# Mutating a minibinder against an Lrp/AsnC family regulator

The target was an Lrp/AsnC family transcriptional regulator from a Gammaproteobacteria bacterium. Its binding site consisted of a β-strand available for backbone pairing, together with the helices and loops beside it.

Target sequence: MTQLDRLDISILRYLQENSSISIQDLGAKVGLSATPCWRRVKRLQNEGLIRKQVALLDAKLLELDVNVFVHVKLTEHSDEVLKMFEESVANIPEVVECYSVSGDTDFLLRIVVADVATYETLLYKKLIRLREVGTLNSMFALRQVKYTTELPLAPVTAPR

Starting minibinder, 78 residues: MSELLRRLERDYQLVRIRVERVRSARGNVHIFIRYYLPIDGTGRYLVLVQQYRRGELVAERVYSTDDLFRIIEMEIVD

Computed backbone of the complex, before any changes:
Amino acid sequence: MTQLDRLDISILRYLQENSSISIQDLGAKVGLSATPCWRRVKRLQNEGLIRKQVALLDAKLLELDVNVFVHVKLTEHSDEVLKMFEESVANIPEVVECYSVSGDTDFLLRIVVADVATYETLLYKKLIRLREVGTLNSMFALRQVKYTTELPLAPVTAPR
Amino acid sequence: MSELLRRLERDYQLVRIRVERVRSARGNVHIFIRYYLPIDGTGRYLVLVQQYRRGELVAERVYSTDDLFRIIEMEIVD
Repeated sequence: MTQLDRLDISILRYLQENSSISIQDLGAKVGLSATPCWRRVKRLQNEGLIRKQVALLDAKLLELDVNVFVHVKLTEHSDEVLKMFEESVANIPEVVECYSVSGDTDFLLRIVVADVATYETLLYKKLIRLREVGTLNSMFALRQVKYTTELPLAPVTAPR
Repeated sequence: MSELLRRLERDYQLVRIRVERVRSARGNVHIFIRYYLPIDGTGRYLVLVQQYRRGELVAERVYSTDDLFRIIEMEIVD
């Protein structure tokens, strides 16, 4: 991994805030002309630090009002059962995040749906039918207090 | 959908659902435990426990609790 300098970190910070910024405007903000700024952005992309650029959508305006956080405990902890669950989740578009977690449960899911009734249908028709699943503990988010895609860049340091 | 469930959906907010699969002598039972908070924020939680066998409701009970995370046990209907 190529080490990041102060200009790289500044570029990443501005791109996290607005990825539609022109190369000219980005360069002006970080103190580079367009060509060297473009080279740095290209390198950051090629190295995978900028994974992709996408629009952030407003879920409330799209009437996707319900976030559900689901702790999943599997029936057993064999590699086959873990892989089976991961494949099942990959095929459920309502699941937007899935983490293997430490502690008393095996996975944590974030599920986005339009309403509670829609989640209950997904739960009944899909999730409880997964043979590998033993327990599902679904908690409805009451209010989204904070959500950001921005990573905290202050701990990321330039090389000595 | 029971009249109780309709009243719960009108006057309460569903805040948690726990589902367990339990083996019994007559096959698997799914236990749904639904926790409801009064919309006005006062009073105790209501907990609806339902047992389903092969998609059919076979038992249903309502409890009141101060503790949203209380584990509720219900005897399996055979």

The binder's first strand ran along the target strand spanning G134 to F140. Binder residues V15, I17, V19 and R21 formed backbone hydrogen bonds with target F140, S138, L136 and G134, respectively. Alongside this ladder, binder side chains including L14, I17 and V19 covered the target's hydrophobic L123, I128 and F140.

All structures and effects described here came from computational prediction, and none was confirmed by experiment. Each candidate was made from, and compared with, the best design up to that point, called the parent.

## Candidate 1: R16N/E20P

The first-strand pair R16N/E20P left predicted affinity about the same, and the parent was retained. Asparagine preserved the hydrogen bond from position 16 to target N137 and also rested against M139. Proline, like the glutamate before it, only grazed target G134 and T135. Next door, binder R21 lost hydrogen bonds to target R131, V133 and G134, while binder R18, V19 and R21 gained packing contacts. These changes may have offset one another.

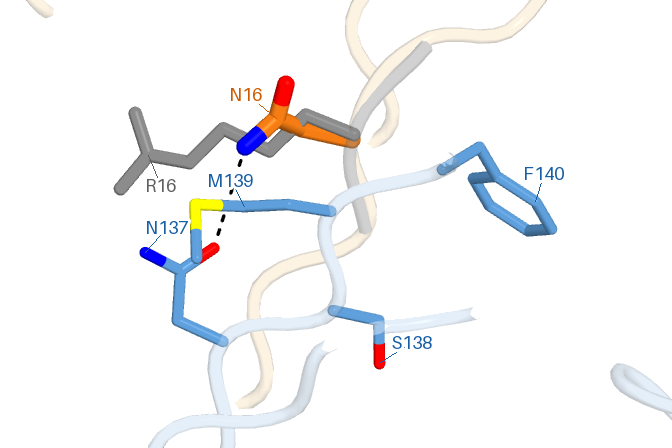
R16N is shown with the old side chain in gray, the new one in orange, and target N137, S138, M139 and F140 in blue. These views use one predicted model apiece and draw its polar contacts as dashes; only those that persist from model to model count as bonds in the text.

## Candidate 2: A25P

A25P made no appreciable difference to predicted affinity and was not kept. Neither residue at this loop position made a lasting contact with the target, although binder I17 lost its contact with target E120. Proline restricts the backbone, and the loop apparently accepted that restriction without profiting from it.

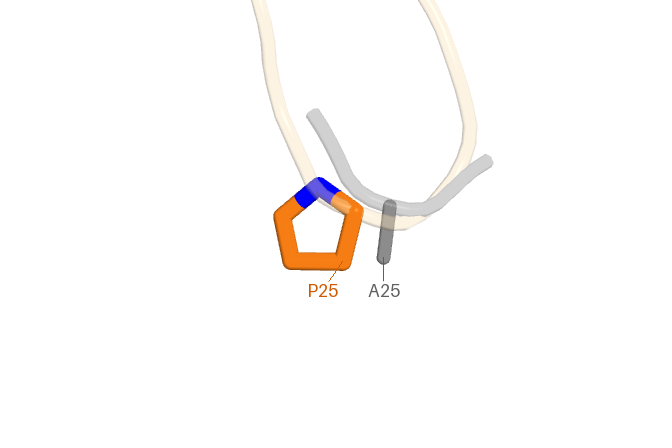
A25P is shown with no target residue near enough to be drawn.

## Candidate 3: V19T

With V19T in the first strand, predicted affinity held steady, so the parent stayed. Threonine reproduced valine's packing against target L123 and I128 and its backbone hydrogen bond with L136. Both residues are β-branched and similar in size, which suggests that a matching shape was enough even with a hydroxyl in place of a methyl group.

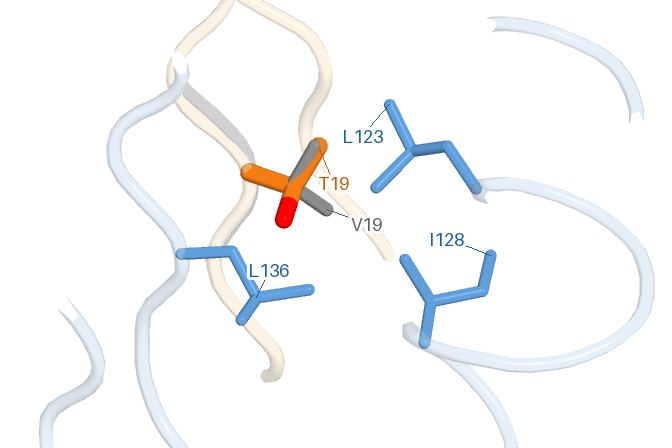
V19T appears beside target L123, I128 and L136.

## Candidate 4: R16L

R16L decreased predicted affinity sharply and was discarded. In the parent, this first-strand arginine hydrogen-bonded to target N137, which a leucine side chain cannot do. Since asparagine had been tolerated in candidate 1, the position may need a polar group more than a positive charge. The candidate could not be placed reliably on the target, however, so there were no new contacts to support that inference.

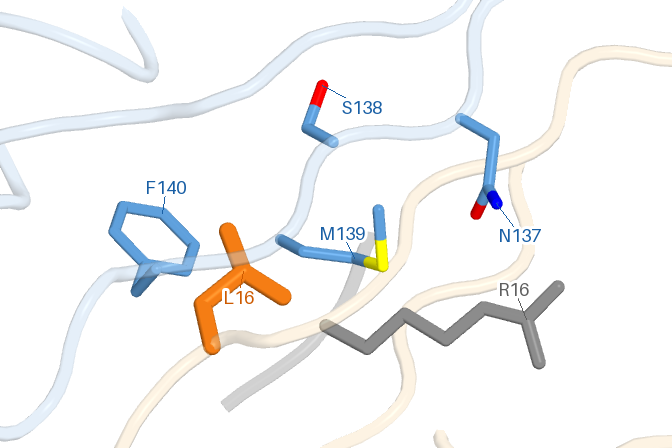
R16L is overlaid on the parent's pose, with target N137, S138, M139 and F140.

## Candidate 5: R18Y

Predicted affinity increased with R18Y, and this candidate became the parent. Arginine at this first-strand position had packed against target T135 alone, whereas tyrosine covered both T135 and N137. A flat, rigid ring plausibly lies across two neighboring side chains on a sheet better than a flexible chain does. Elsewhere, binder E20 gained contact with target T135 and binder F69 with target M139, while binder I17 lost contact with target E120.

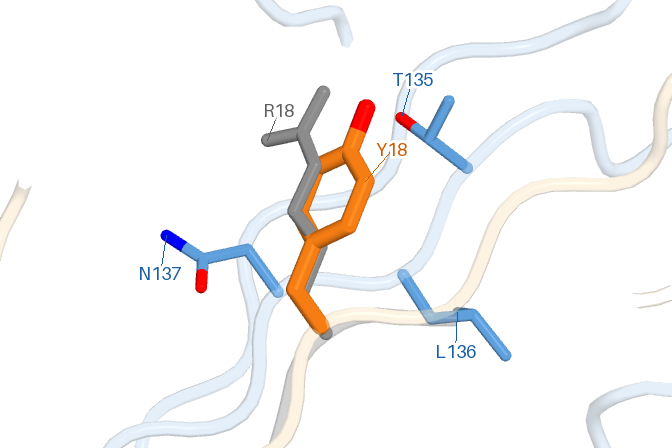
R18Y is shown against target T135, L136 and N137.

## Candidate 6: F69V

On the new parent, F69V left predicted affinity essentially unchanged and was not adopted. The loop phenylalanine had reached target M139, and the shorter valine made no persistent contact. That interaction therefore seemed to contribute little, making it an unlikely explanation for the gain from R18Y.

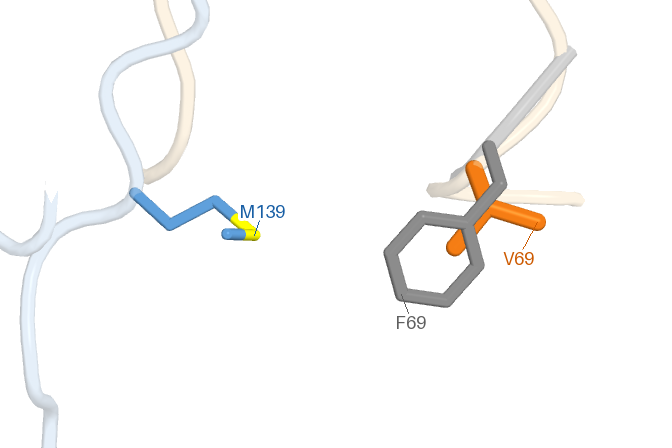
F69V is shown near target M139.

## Candidate 7: L14N/R34F

L14N/R34F produced a large decrease in predicted affinity and was rejected. Loop residue L14 had rested on target F140, but asparagine only brushed L142. In the second strand, R34 had formed a salt bridge with target E120 and a hydrogen bond to Y124, and phenylalanine replaced neither.

The binder shifted, picking up some new packing but losing the hydrogen bonds from its V15 to target F140 and from its R16 to target N137. Removing a hydrophobic anchor at position 14 may have loosened that end of the strand, although neither mutation was tested alone.

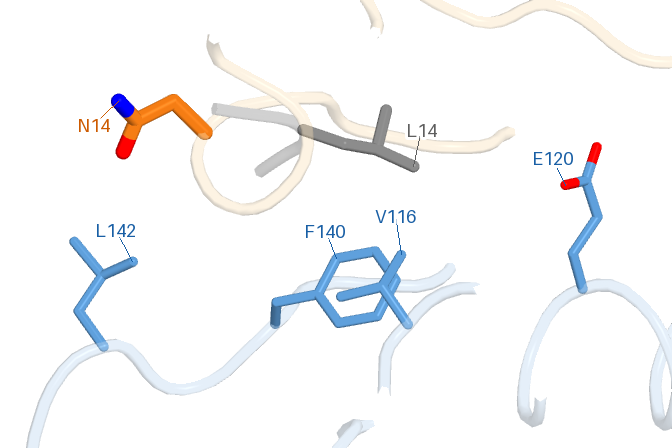
L14N is shown with target V116, E120, F140 and L142.

## Candidate 8: R16K/I17R

Predicted affinity decreased steeply with R16K/I17R, and the parent was kept. In the parent's first strand, R16 contacted target N137 and M139, while I17 nestled against target L123 and F140. No dependable binding arrangement emerged for the candidate. Forcing a charged arginine against two hydrophobic residues would probably be costly, but position 16 had already proved sensitive, so lysine could have contributed too.

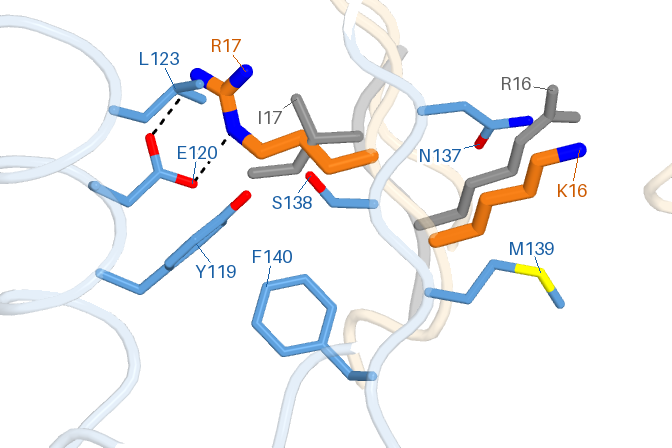
R16K and I17R appear among target Y119, E120, L123 and N137 through F140.

## Candidate 9: F69I

F69I had little effect on predicted affinity and was set aside. Like valine, isoleucine gave up the loop's contact with target M139. Two smaller hydrophobic residues had now done so at no evident cost, strengthening the inference that the aromatic ring was optional.

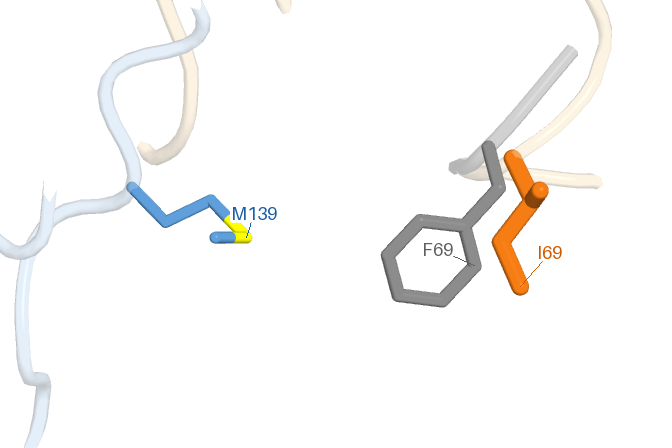
F69I is drawn alongside target M139.

## Candidate 10: Y18F/R21F

The first-strand mutations Y18F/R21F kept predicted affinity level and were not carried forward. F18 covered target T135 and N137 just as tyrosine had, suggesting that the ring mattered more than its hydroxyl. F21 could not make arginine's hydrogen bonds to the backbone of target R131 and V133, but it maintained the backbone pairing with G134 and packed against that residue. Binder I17 also gained contacts with target Y119 and E120, so added packing may have compensated for the missing bonds.

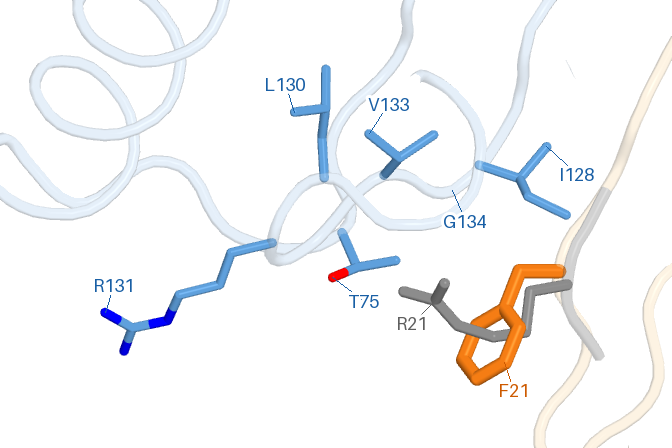
R21F is shown with target T75, I128, L130, R131, V133 and G134.

## Candidate 11: L14F/V19I

L14F/V19I decreased predicted affinity, so the parent remained. Each larger side chain added a contact: F14, in the loop, reached target V116 as well as F140, and I19, in the first strand, reached target I128 as well as L123. Between them, however, binder I17 lost its packing against target F140. The extra bulk may have disturbed a close fit, though the effect could not be assigned to either mutation alone.

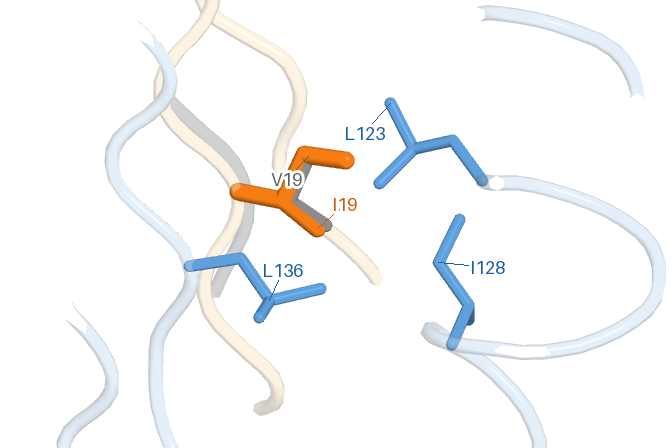
V19I appears next to target L123, I128 and L136.

## Candidate 12: E9H/R34L

Predicted affinity was about the same after E9H/R34L, and neither mutation was kept. E9, in the binder's first helix, had placed a negative charge near target E120, while second-strand R34 had bonded to target E120 and Y124. Neither replacement engaged the target consistently, and binder I17 gained contact with target Y119.

Removing a repulsion and an attraction together may have balanced out, or both may have been minor. That R34 could be lost here cast more suspicion on L14N in candidate 7, without proving it responsible.

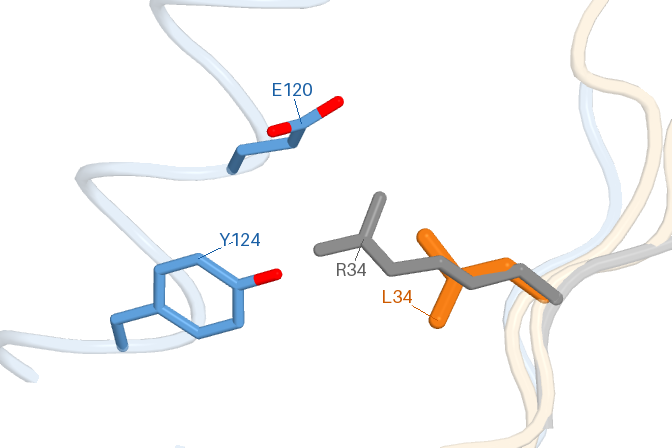
R34L is shown near target E120 and Y124.

## Candidate 13: H30F

H30F brought no clear change in predicted affinity and did not replace the parent. Histidine in the second strand had only skimmed target I128, whereas the more hydrophobic phenylalanine settled against it. Binder R21 gained a hydrogen bond to the backbone of that same residue, and binder E9 no longer lay close to target E120. These changes looked favorable, so the contacts did not explain the flat result.

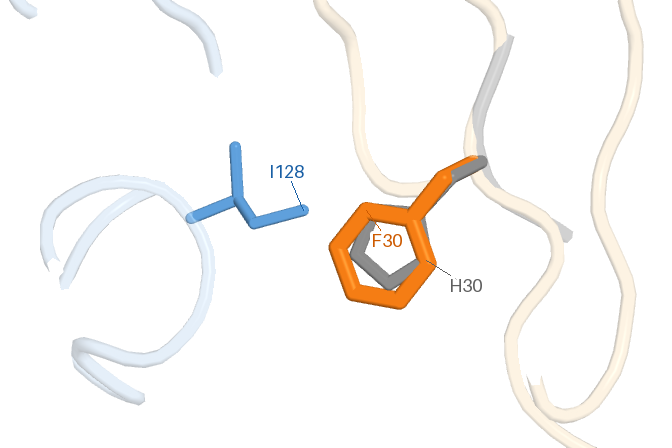
H30F is shown beside target I128.

## Candidate 14: Q13L

The loop mutation Q13L left predicted affinity roughly where it was and was dropped. Glutamine and leucine both made only glancing contact with target L142. A hydrophobic side chain generally helps when it becomes buried, and this position was probably too peripheral for that.

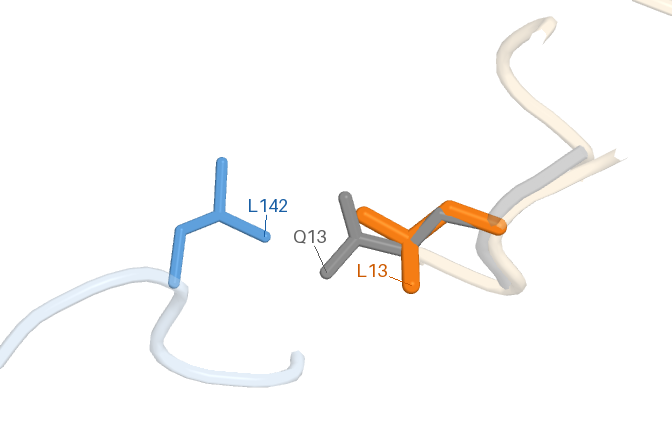
Q13L is drawn with target L142.

## Candidate 15: Q13R/Y18F

For Q13R/Y18F, predicted affinity was similar to that of the parent, which stayed in place. Arginine in the loop remained at the fringe of target L142, so position 13 appeared indifferent to the polar, hydrophobic and charged residues tried. F18 again lay over target T135 and N137, consistent with a dispensable hydroxyl. Binder F69 lost contact with target M139, once more without an evident penalty.

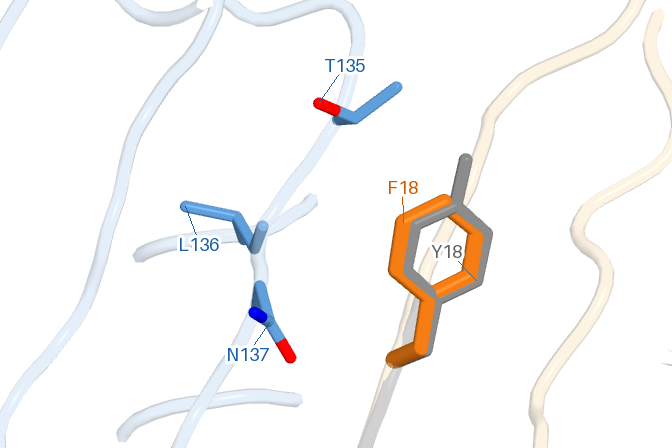
Y18F appears with target T135, L136 and N137.

## Candidate 16: V15I

V15I was neutral for predicted affinity and was not retained. Isoleucine preserved the first strand's backbone hydrogen bond with target F140 and extended to L142, while binder F69 lost contact with target M139. Valine and isoleucine both favor β-strands, and the main job of this position seemed to be backbone pairing, which either could support.

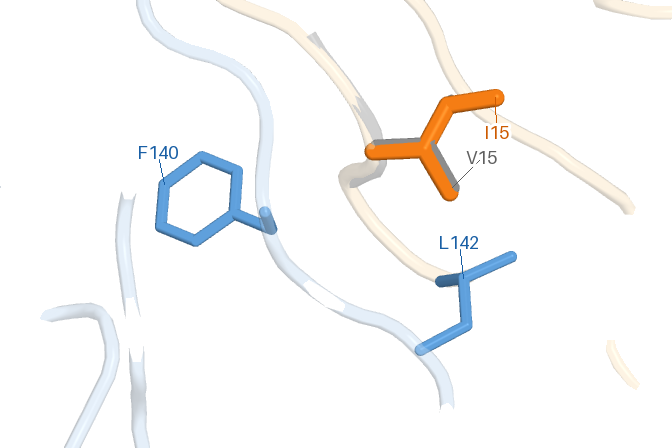
V15I is shown with target F140 and L142.

## Candidate 17: D40P/Y52W

D40P/Y52W increased predicted affinity greatly, and the candidate became the parent, with R18Y still present. Neither loop position 40 nor third-strand position 52 made a sustained target contact before or after mutation. The interface changed elsewhere: binder M1, I17 and V19 gained packing against target E120, Y119 and L136, respectively. Binder R21 lost its hydrogen bond to target R131, and binder R34 lost its salt bridge with target E120.

The benefit was presumably indirect. Proline may have stiffened the loop, or replacing tyrosine may have adjusted how the binder's sheet sat, but the contacts did not establish a mechanism or separate the two mutations.

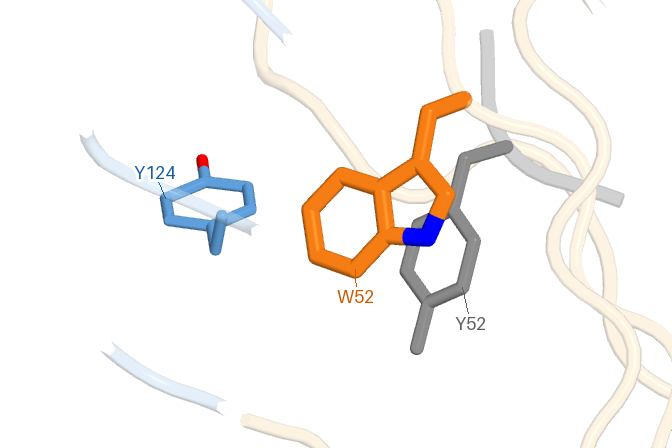
Y52W is shown with target Y124.

## Candidate 18: R16E

Relative to the new parent, R16E decreased predicted affinity and was not kept. Glutamate preserved this first-strand position's hydrogen bond to target N137 and its contact with M139, and it added packing against N137. However, binder R21 stopped packing against target G134, and binder F69 parted from target M139. Since neutral asparagine had been tolerated earlier, the negative charge may have been unfavorable. A hydrogen bond to N137 was evidently not the only requirement.

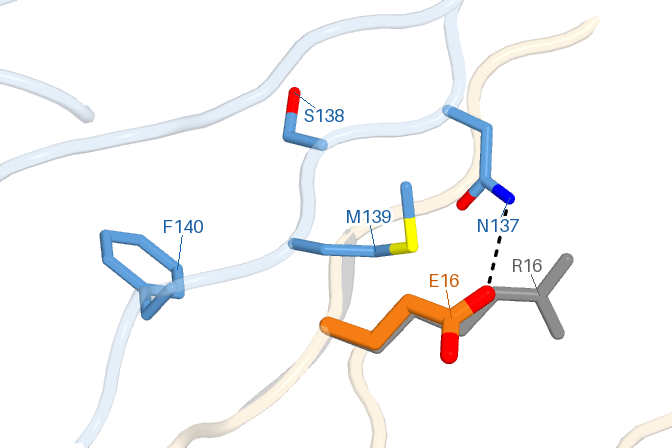
R16E appears beside target N137, S138, M139 and F140.

## Candidate 19: M1K/W52I

Predicted affinity scarcely moved with M1K/W52I, and the parent was retained. Lysine at the binder's N-terminus lost methionine's contact with target E120 and formed no stable salt bridge, despite its complementary charge. In the third strand, isoleucine had no regular target contact, just as tryptophan had none. The gain in candidate 17 thus seemed to require neither the M1 contact nor tryptophan specifically, leaving D40P or the removal of tyrosine as possible causes.

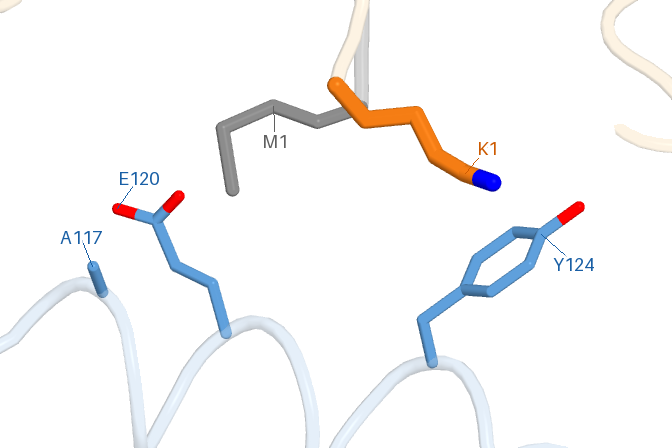
M1K is shown with target A117, E120 and Y124.

## The resulting design

The best design overall was candidate 17, which carried R18Y/D40P/Y52W and had a much higher predicted affinity than the starting minibinder. Its interface was modelled with confidence.

Final sequence: MSELLRRLERDYQLVRIYVERVRSARGNVHIFIRYYLPIPGTGRYLVLVQQWRRGELVAERVYSTDDLFRIIEMEIVD

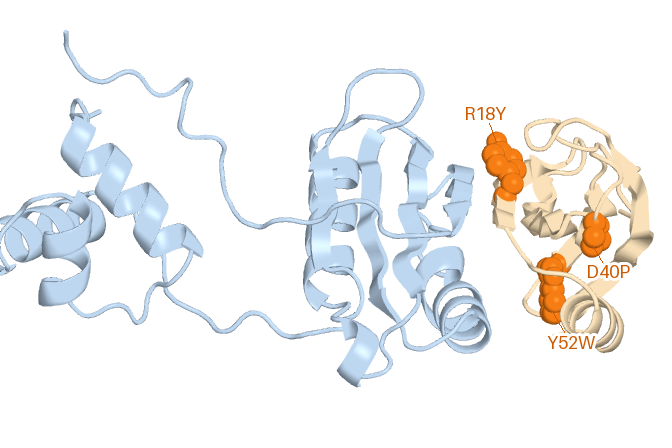
The whole final complex is shown with the target in pale blue, the binder in pale orange, and side chains that differ from the start as orange spheres.

## What this target wants from a binder

The predictions favored a binder strand paired with target G134 to F140 through the backbones of positions 15, 17, 19 and 21. Beside that ladder, they favored medium-sized aliphatic side chains: binder L14 on target V116 and F140, binder I17 on target Y119, L123 and F140, and binder V19 on target L123, I128 and L136. The similarly shaped threonine also served at position 19.

On the strand's other face, the predictions preferred an aromatic ring at position 18, either tyrosine or phenylalanine, over target T135 and N137. Position 16 did best with arginine, or in one paired mutation asparagine, hydrogen-bonded to target N137. Away from the direct contacts, D40P/Y52W was favored as a pair, probably through its effect on the binder's own structure. Positions 13, 25, 30 and 69 tolerated the replacements tried but gained nothing from them.

The changes to avoid, according to the predictions, were leucine or glutamate at position 16 and the combinations L14N/R34F, R16K/I17R and L14F/V19I. Each of those combinations put polarity, charge or extra bulk into the hydrophobic row formed by positions 14, 17 and 19, which suggests preserving the fit of that row before seeking additional contacts.